Client: The target is a DUF4116 domain-containing protein from Providencia alcalifaciens.

Target sequence: LLAVQSRGSSFRYASDACRDDFDLVLAAIENSPLFSVLKFASERVKNNKELVLEAVQNHGLSIEFASDALKNDLDVVTAAVESNKKALMFVSDEMKKLLSK

Starting minibinder: SEEELEEEIANYELDSRELAAFFDVFRPIVERLLRAIERGEESVVFEVEIEGLRLRFRIRPDEYESEEEIVERTFDIAMELFVRKLVERERRRQ

This is the structural model for those sequences.
């Protein structure tokens, strides 16, 4: 009987400061298996390689929400695909060629 | 009024402490949910406490297309309920 019908992000309740807080977002990633917390992080956080690596290691499909630069980072893409082969759907053809080398 | 309550809920902003507390509770919810799916349970009732607020809600796994969708929807339900109870508690203190 919960009246909430929102399809939007419930992480929307997090303030902009929380979304930009590396330590908080990292803790959320570590405590939220199968949930792409990176989706709700600030663009600055989505561009942080160390944090994004942790996110894709915990949930490979999180690569969808990484910055464009990190979606083209071989280390990040490799970690994401090793975590979940379905992550390849978010990988460019160019990066797929590098992975197959 | 009900309209004022819903507006307060919609505009509520969690601080870092509240959000961290939610994630500490959310991990065991996911673990229990995945076990329920593995066992073929038709519904799972969660009763958890966050920041002194008791949350109670039900998840029916067969309503969803995948485990990822179930986990994401569960997050939405639990978070919405948490915020609602936070706002309701704050209004009582006022």
């Amino acid at each position: 009987l919960l009246a909430v019908q929102s399809r939007g992000s419930s992480f929307r309740y997090a303030s902009d400061a929380c979304r930009d807080d590396f330590d908080l977002v990292l803790a959320a990633i570590e405590n939220s298996p199968l949930f792409s917390v990176l989706k709700f992080a600030s663009e600055r956080v989505k561009n942080n390689k160390e944090l994004v690596l942790e996110a894709v290691q915990n949930h490979g499909l999180s690569i969808e929400f990484a910055s464009d630069a990190l979606k083209n980072d071989l280390d990040v893409v490799t970690a994401a695909v090793e975590s979940n082969k379905k992550a390849l759907m978010f990988v460019s053809d160019e990066m797929k060629k590098l992975l197959s080398k | 009024s009900e309209e004022e309550l819903e507006e307060e809920i919609a505009n509520y902003e969690l601080d870092s402490r509240e959000l961290a507390a939610f994630f500490d509770v959310f991990r065991p919810i996911v673990e229990r949910l995945l076990r329920a799916i593995e066992r073929g349970e038709e519904s799972v009732v969660f009763e958890v406490e966050i920041e002194g607020l008791r949350l109670r809600f039900r998840i029916r796994p067969d309503e969803y297309e995948s485990e990822e969708e179930i986990v994401e929807r569960t997050f939405d339900i639990a978070m919405e309920l948490f915020v609602r109870k936070l706002v309701e508690r704050e209004r009582r203190r006022q």

Consultant: All structures and binding effects here are model predictions, not experimental findings.

Client: The first candidate makes two binder substitutions, D24N and F75I. D24 grazes target N31, while F75, in the third helix, packs against target S10, F11 and F35. Is the pair neutral for binding?

Consultant: Yes, it is predicted to be about neutral, so the starting sequence remains the working design. I75 keeps target S10 and F35 but loses F11, and binder E13 leaves target S15. A smaller hydrophobic side chain seems tolerable in this pairing.

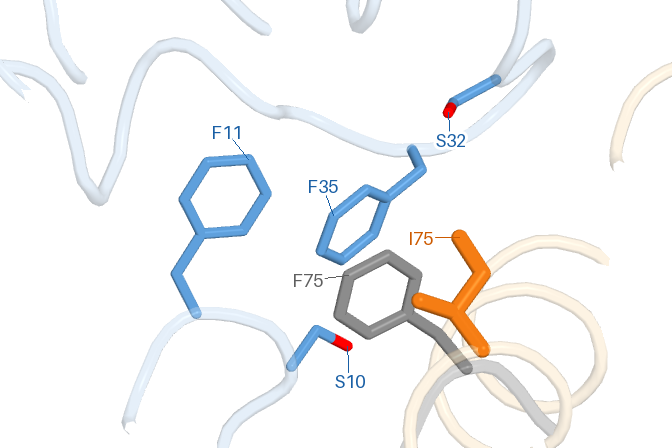
F75I near target S10, F11 and F35, with the old side chain gray, the new one orange and target residues blue. Each close-up shows one of several predicted models, with close polar atoms joined by dashes; the text goes by what most predictions agree on, which may be fewer bonds.

Client: Next are L19R and A20K, in the second helix. L19 rests on target A14, C18 and L24, and A20 brushes that same leucine. Is weaker binding predicted?

Consultant: Yes, far weaker binding is predicted, with no reliable placement on the target. Two positive charges probably suit this hydrophobic patch poorly. Neither is kept.

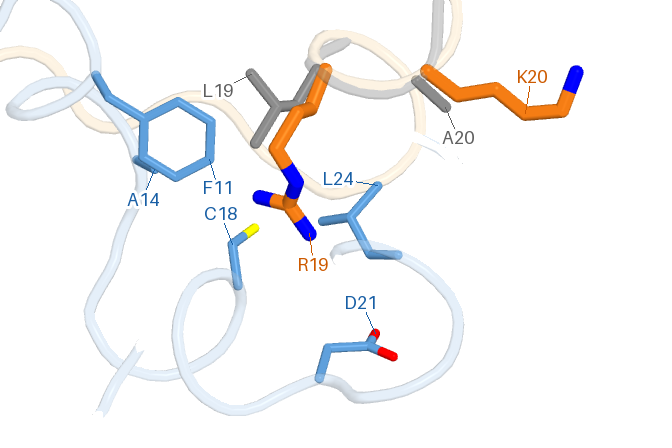
L19R and A20K overlaid on the earlier pose, near target A14, C18 and L24.

Client: D15N changes a loop residue that skims target C18, and A20M replaces the alanine beside target L24. Is this candidate worse?

Consultant: No, it is predicted to bind better and becomes the working design. M20 packs against target L24 and A27, while N15 stays peripheral. Methionine plausibly covers nonpolar surface that alanine cannot reach, though removing the charge at 15 may also help.

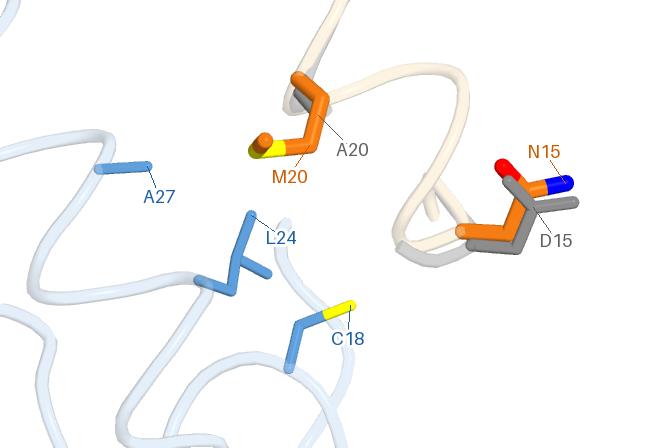
A20M and D15N beside target C18, L24 and A27.

Client: Now R27P with V30M. R27 hydrogen-bonds to the backbone of target E30 and N31 and packs against N31; V30 sits on target P33. Is that a neutral change?

Consultant: No, it is modelled as detrimental and is dropped. The packing at both positions survives, but the hydrogen bonds go. Binder V71 shifts from target L34 to P33, and binder F26 and E72 lose target S32 and F35. That rearrangement may be costly in this background.

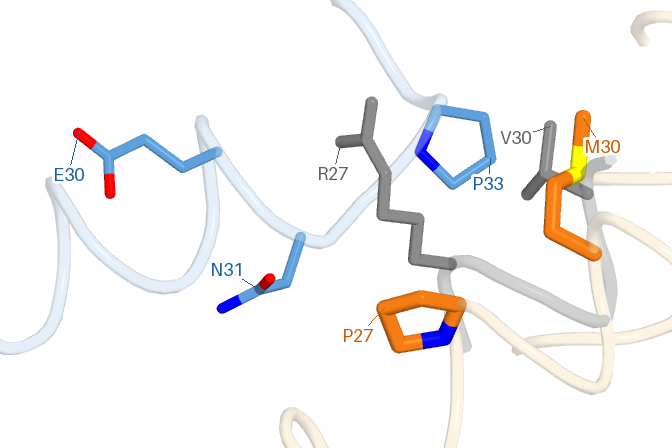
R27P and V30M beside target E30, N31 and P33.

Client: What about F23L and D24L? F23 lies against target F11 and A28, and D24 only grazes target N31. Is poorer binding expected?

Consultant: No, comparable binding is expected, and the working design stands. L23 keeps target A28 but loses F11, and binder L24 remains marginal. Elsewhere, binder E68 meets target L34 and binder D76 bonds to the backbone of target S10, perhaps offsetting the loss.

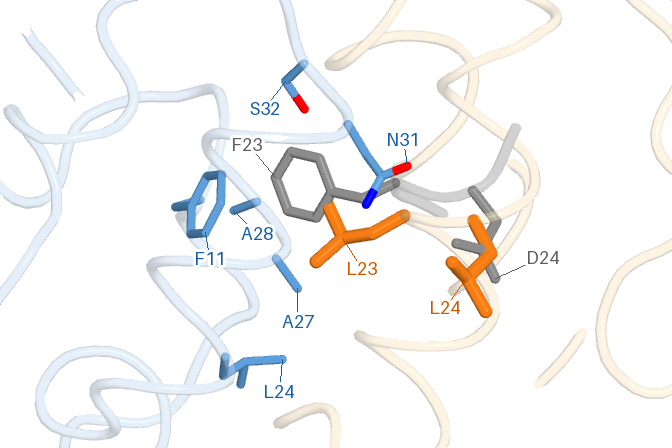
F23L and D24L near target F11, A28 and N31.

Client: Take I9A, R27K and V30K. I9 brushes target Y13, R27 bonds to target E30 and N31, and V30 touches target P33. Is this variant worse?

Consultant: Yes, far worse in the prediction, which finds no dependable pose, so it is discarded. Lysine may be unwelcome beside nonpolar target P33, or shrinking I9 may loosen the binder's fold.

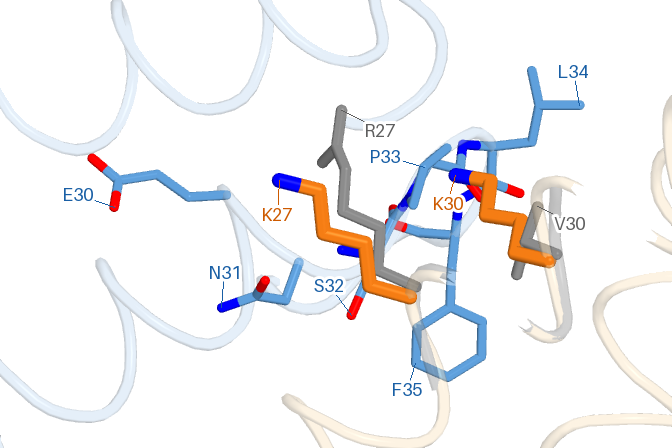
R27K and V30K overlaid on the earlier pose, near target E30, N31 and P33.

Client: Suppose R27P, at the arginine that bonds to target E30 and N31, comes with E80D. E80 forms a salt bridge with target R12 and a hydrogen bond with target Y13. Is that neutral?

Consultant: No, it is predicted to be detrimental, and we keep neither. D80 bonds to and packs against target Y13 but misses the salt bridge, while P27 hardly reaches target N31. Losing polar links at both sites may be the cost.

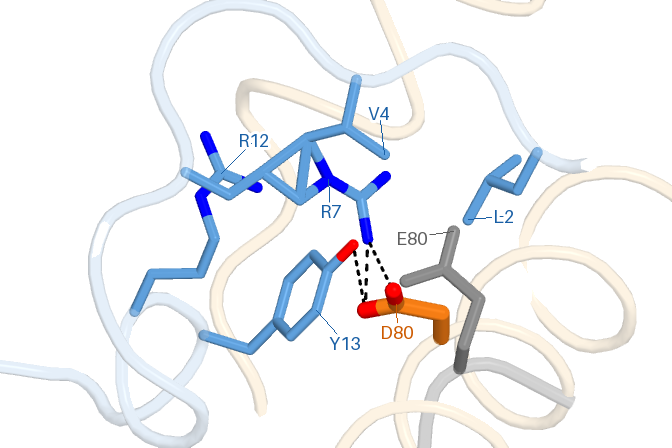
E80D near target R12 and Y13.

Client: Then N15Y and E68L. N15 skims target C18, and E68 leans on target L61. Is this expected to bind less well?

Consultant: Yes, much weaker binding is expected, and no convincing complex emerges. Tyrosine may crowd the loop, or leucine may disturb a polar edge, but the contacts don't settle it. The working design stays.

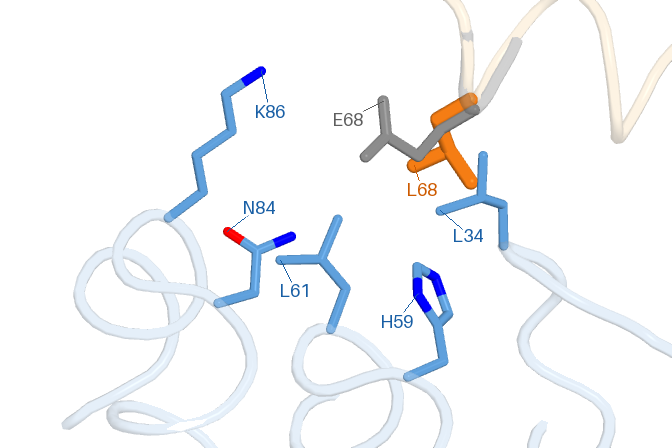
E68L overlaid on the earlier pose, near target L34, H59 and L61.

Client: Y12T alters a loop residue just touching target Y13, and F75L alters the ring on target S10, F11 and F35. Is this one worse?

Consultant: Yes, it is computed to be worse and is set aside. L75 loses target F11, and binder F26 loses target S32. Isoleucine also gave up F11 without an overall penalty, so side-chain shape or Y12T may make the difference.

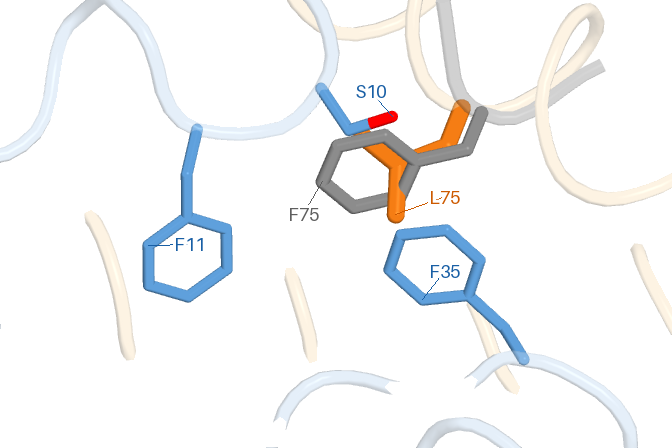
F75L beside target S10, F11 and F35.

Client: Consider D24L with E80D. D24 is at the fringe of target N31, and E80 engages target R12 and Y13. Is the combination neutral?

Consultant: No, it is predicted to be beneficial, and both enter the working design. Here D80 keeps the salt bridge and hydrogen bond while adding packing against target Y13. Binder L24 stays peripheral, and binder F23 takes over from M20 against target L24. The shorter acid may fit more snugly, but neither substitution improved the design in its earlier pairing, so context seems to matter.

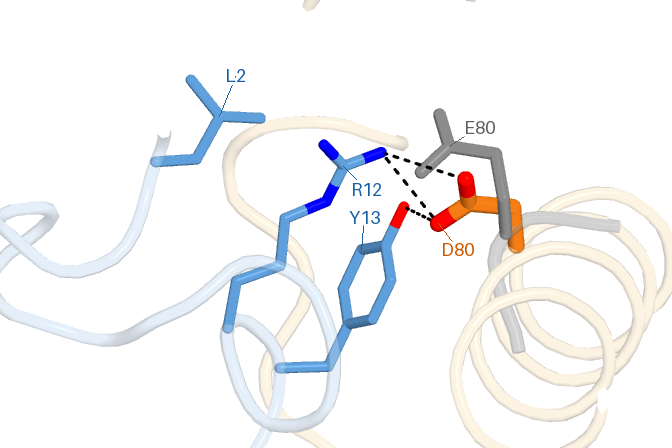
E80D beside target R12 and Y13.

Client: Next come Y12W and R27Y. Y12 brushes target Y13; R27 now bonds to the backbone of target E30 and packs on target N31 and P33. Do the predictions point to weaker binding?

Consultant: Yes, far weaker binding is predicted, so both are dropped. W12 remains marginal. Y27 keeps the packing without the hydrogen bond, and binder F26 leaves target S32. The bulky rings may be hard to accommodate, but these modest contact changes don't explain so large a fall.

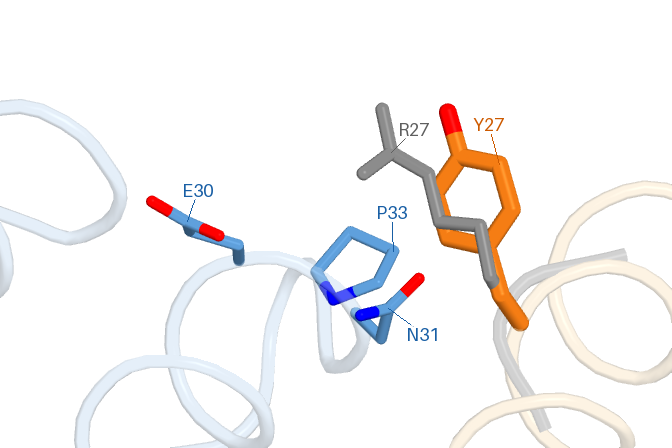
R27Y near target E30, N31 and P33.

Client: How about F23L with R27P? F23 covers target F11, L24 and A28, and R27 meets target E30, N31 and P33. Is that worse than the working design?

Consultant: No, it is modelled as better, and both carry forward. L23 holds target F11 and A28, while P27 keeps only target N31. Some contacts with target S32, L34 and F35 disappear, but binder L14 gains hydrogen bonds to target S15 and binder L19 reaches target F11. Smaller side chains may let the binder settle toward that end. R27P appeared in two poorer candidates, so the benefit probably depends on its company.

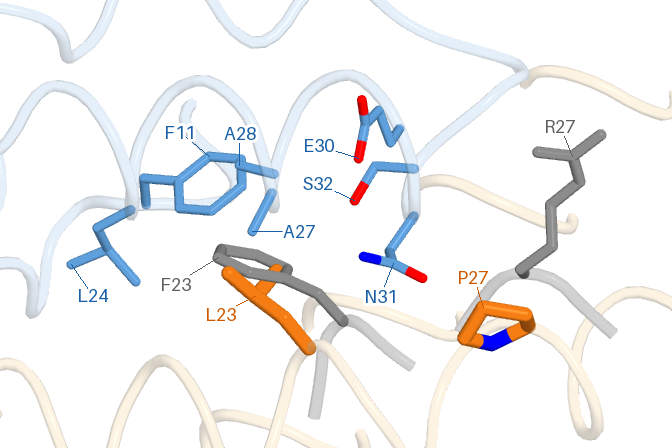
F23L and R27P near target F11, A28 and N31.

Client: Now E72N and D76L. E72 lightly touches target S10 and F35, and D76 hydrogen-bonds to target S10. Is this neutral?

Consultant: No, it is predicted to be highly detrimental and isn't adopted. N72 only grazes target F35. L76 packs on target S9 and S10, but its side chain cannot hydrogen-bond, and binder L14 loses its bonds to target S15. The serine likely prefers a polar partner, although E72N may share the blame.

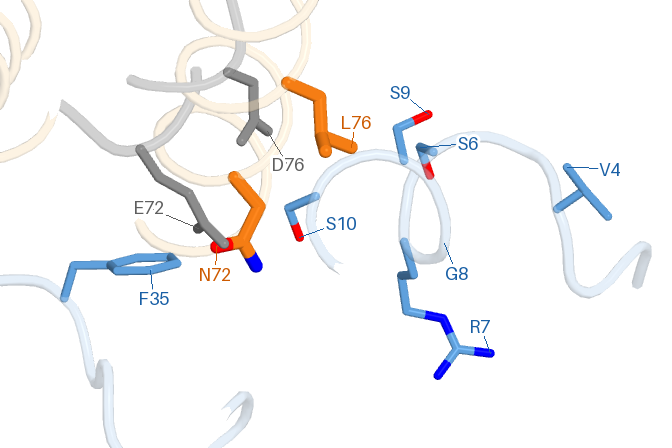
D76L and E72N near target S9, S10 and F35.

Client: E13I changes a loop residue resting on target S15, and M20I changes the methionine on target L24 and A27. Is reduced binding expected?

Consultant: Yes, greatly reduced binding is expected, with no trustworthy pose, so the working design stands. Isoleucine branches near the backbone and may lack methionine's flexible reach, or it may distort the loop at 13.

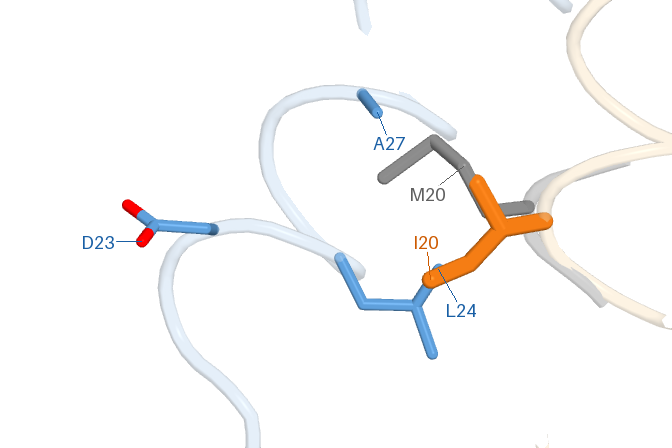
M20I overlaid on the earlier pose, near target D23, L24 and A27.

Client: Try P27K with D80E. P27 packs on target N31, and D80 pairs with target R12 while bonding to and packing against target Y13. Is the candidate worse?

Consultant: Yes, far worse by prediction, and it is left behind. K27 still touches target N31. E80 keeps both polar links but loses the packing on target Y13, and binder L14 loses its backbone-to-backbone bond with target S15. Longer side chains may unsettle the fit reached with the compact ones.

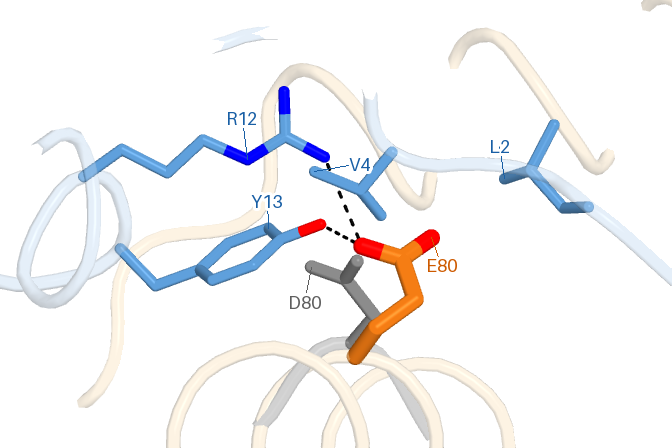
D80E beside target R12 and Y13.

Client: What of L23D and P27T? L23 sits on target F11 and A28, and P27 on target N31. Is that pair neutral?

Consultant: No, it is computed to be severely detrimental, with no credible docking, and neither is retained. Burying a charge against hydrophobic residues is the likeliest cause, though the threonine isn't tested separately.

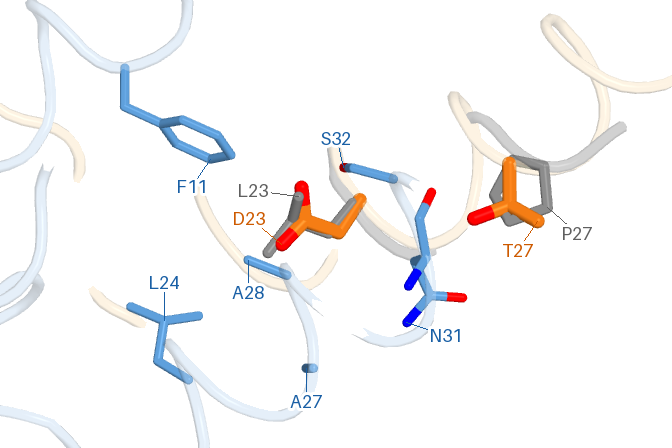
L23D and P27T overlaid on the earlier pose, near target F11, A28 and N31.

Client: Take E7L, V30M and V71A. E7 has no lasting target contact, V30 grazes target L34, and V71 packs on target L34 and F35. Is weaker binding expected?

Consultant: No, better binding is expected, and all three join the working design. Neither L7 nor M30 steadily touches the target. A71 now packs on target P33, as does binder F26, and binder D76 adds packing on target S10. Alanine may allow a closer approach, though effects on the binder's own fold could contribute.

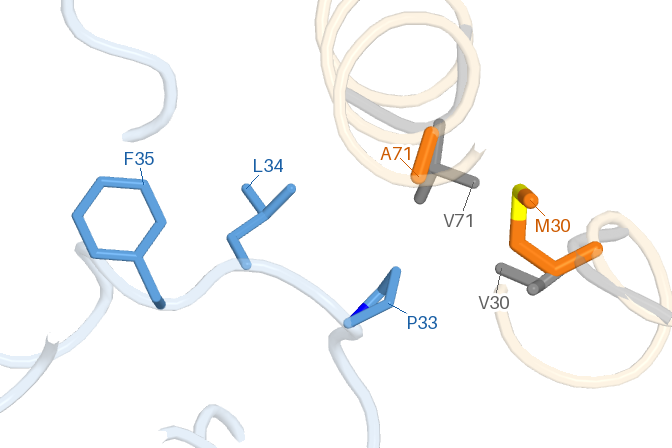
V71A and V30M near target P33, L34 and F35.

Client: Which design comes out best overall?

Consultant: That one, with a confidently modelled interface and far better predicted binding than the start. It carries E7L, D15N, A20M, F23L, D24L, R27P, V30M, V71A and E80D.

Final sequence: SEEELELEIANYELNSRELMAFLLVFPPIMERLLRAIERGEESVVFEVEIEGLRLRFRIRPDEYESEEEIAERTFDIAMDLFVRKLVERERRRQ

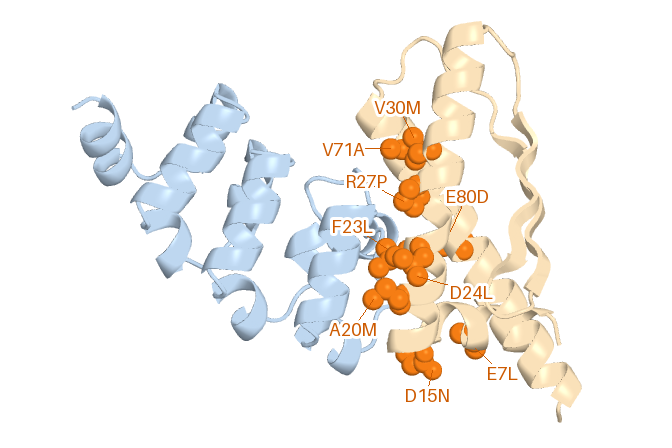
The whole final complex, with the target pale blue, the binder pale orange and side chains that differ from the start as orange spheres.

Client: So what does this target want from a binder?

Consultant: The predictions favor hydrophobic side chains at binder 19, 20 and 23, covering target F11, C18, L24, A27 and A28, with methionine at 20. Binder F26, A71 and F75 extend that packing over target P33, L34, F11 and S10, and compact P27 suits target N31 in the final context.

They also favor aspartate at binder 76 for target S10, and at 80 for target R12 and Y13. Binder M79 and V83 pack on that tyrosine, while the backbone of binder L14 bonds to target Y13 and S15.

They argue against charges at binder 19, 20 or 23, lysine or tyrosine at 27, and leucine at 76. Since every candidate combines substitutions, these preferences are inferences, best judged alongside the neighboring residues.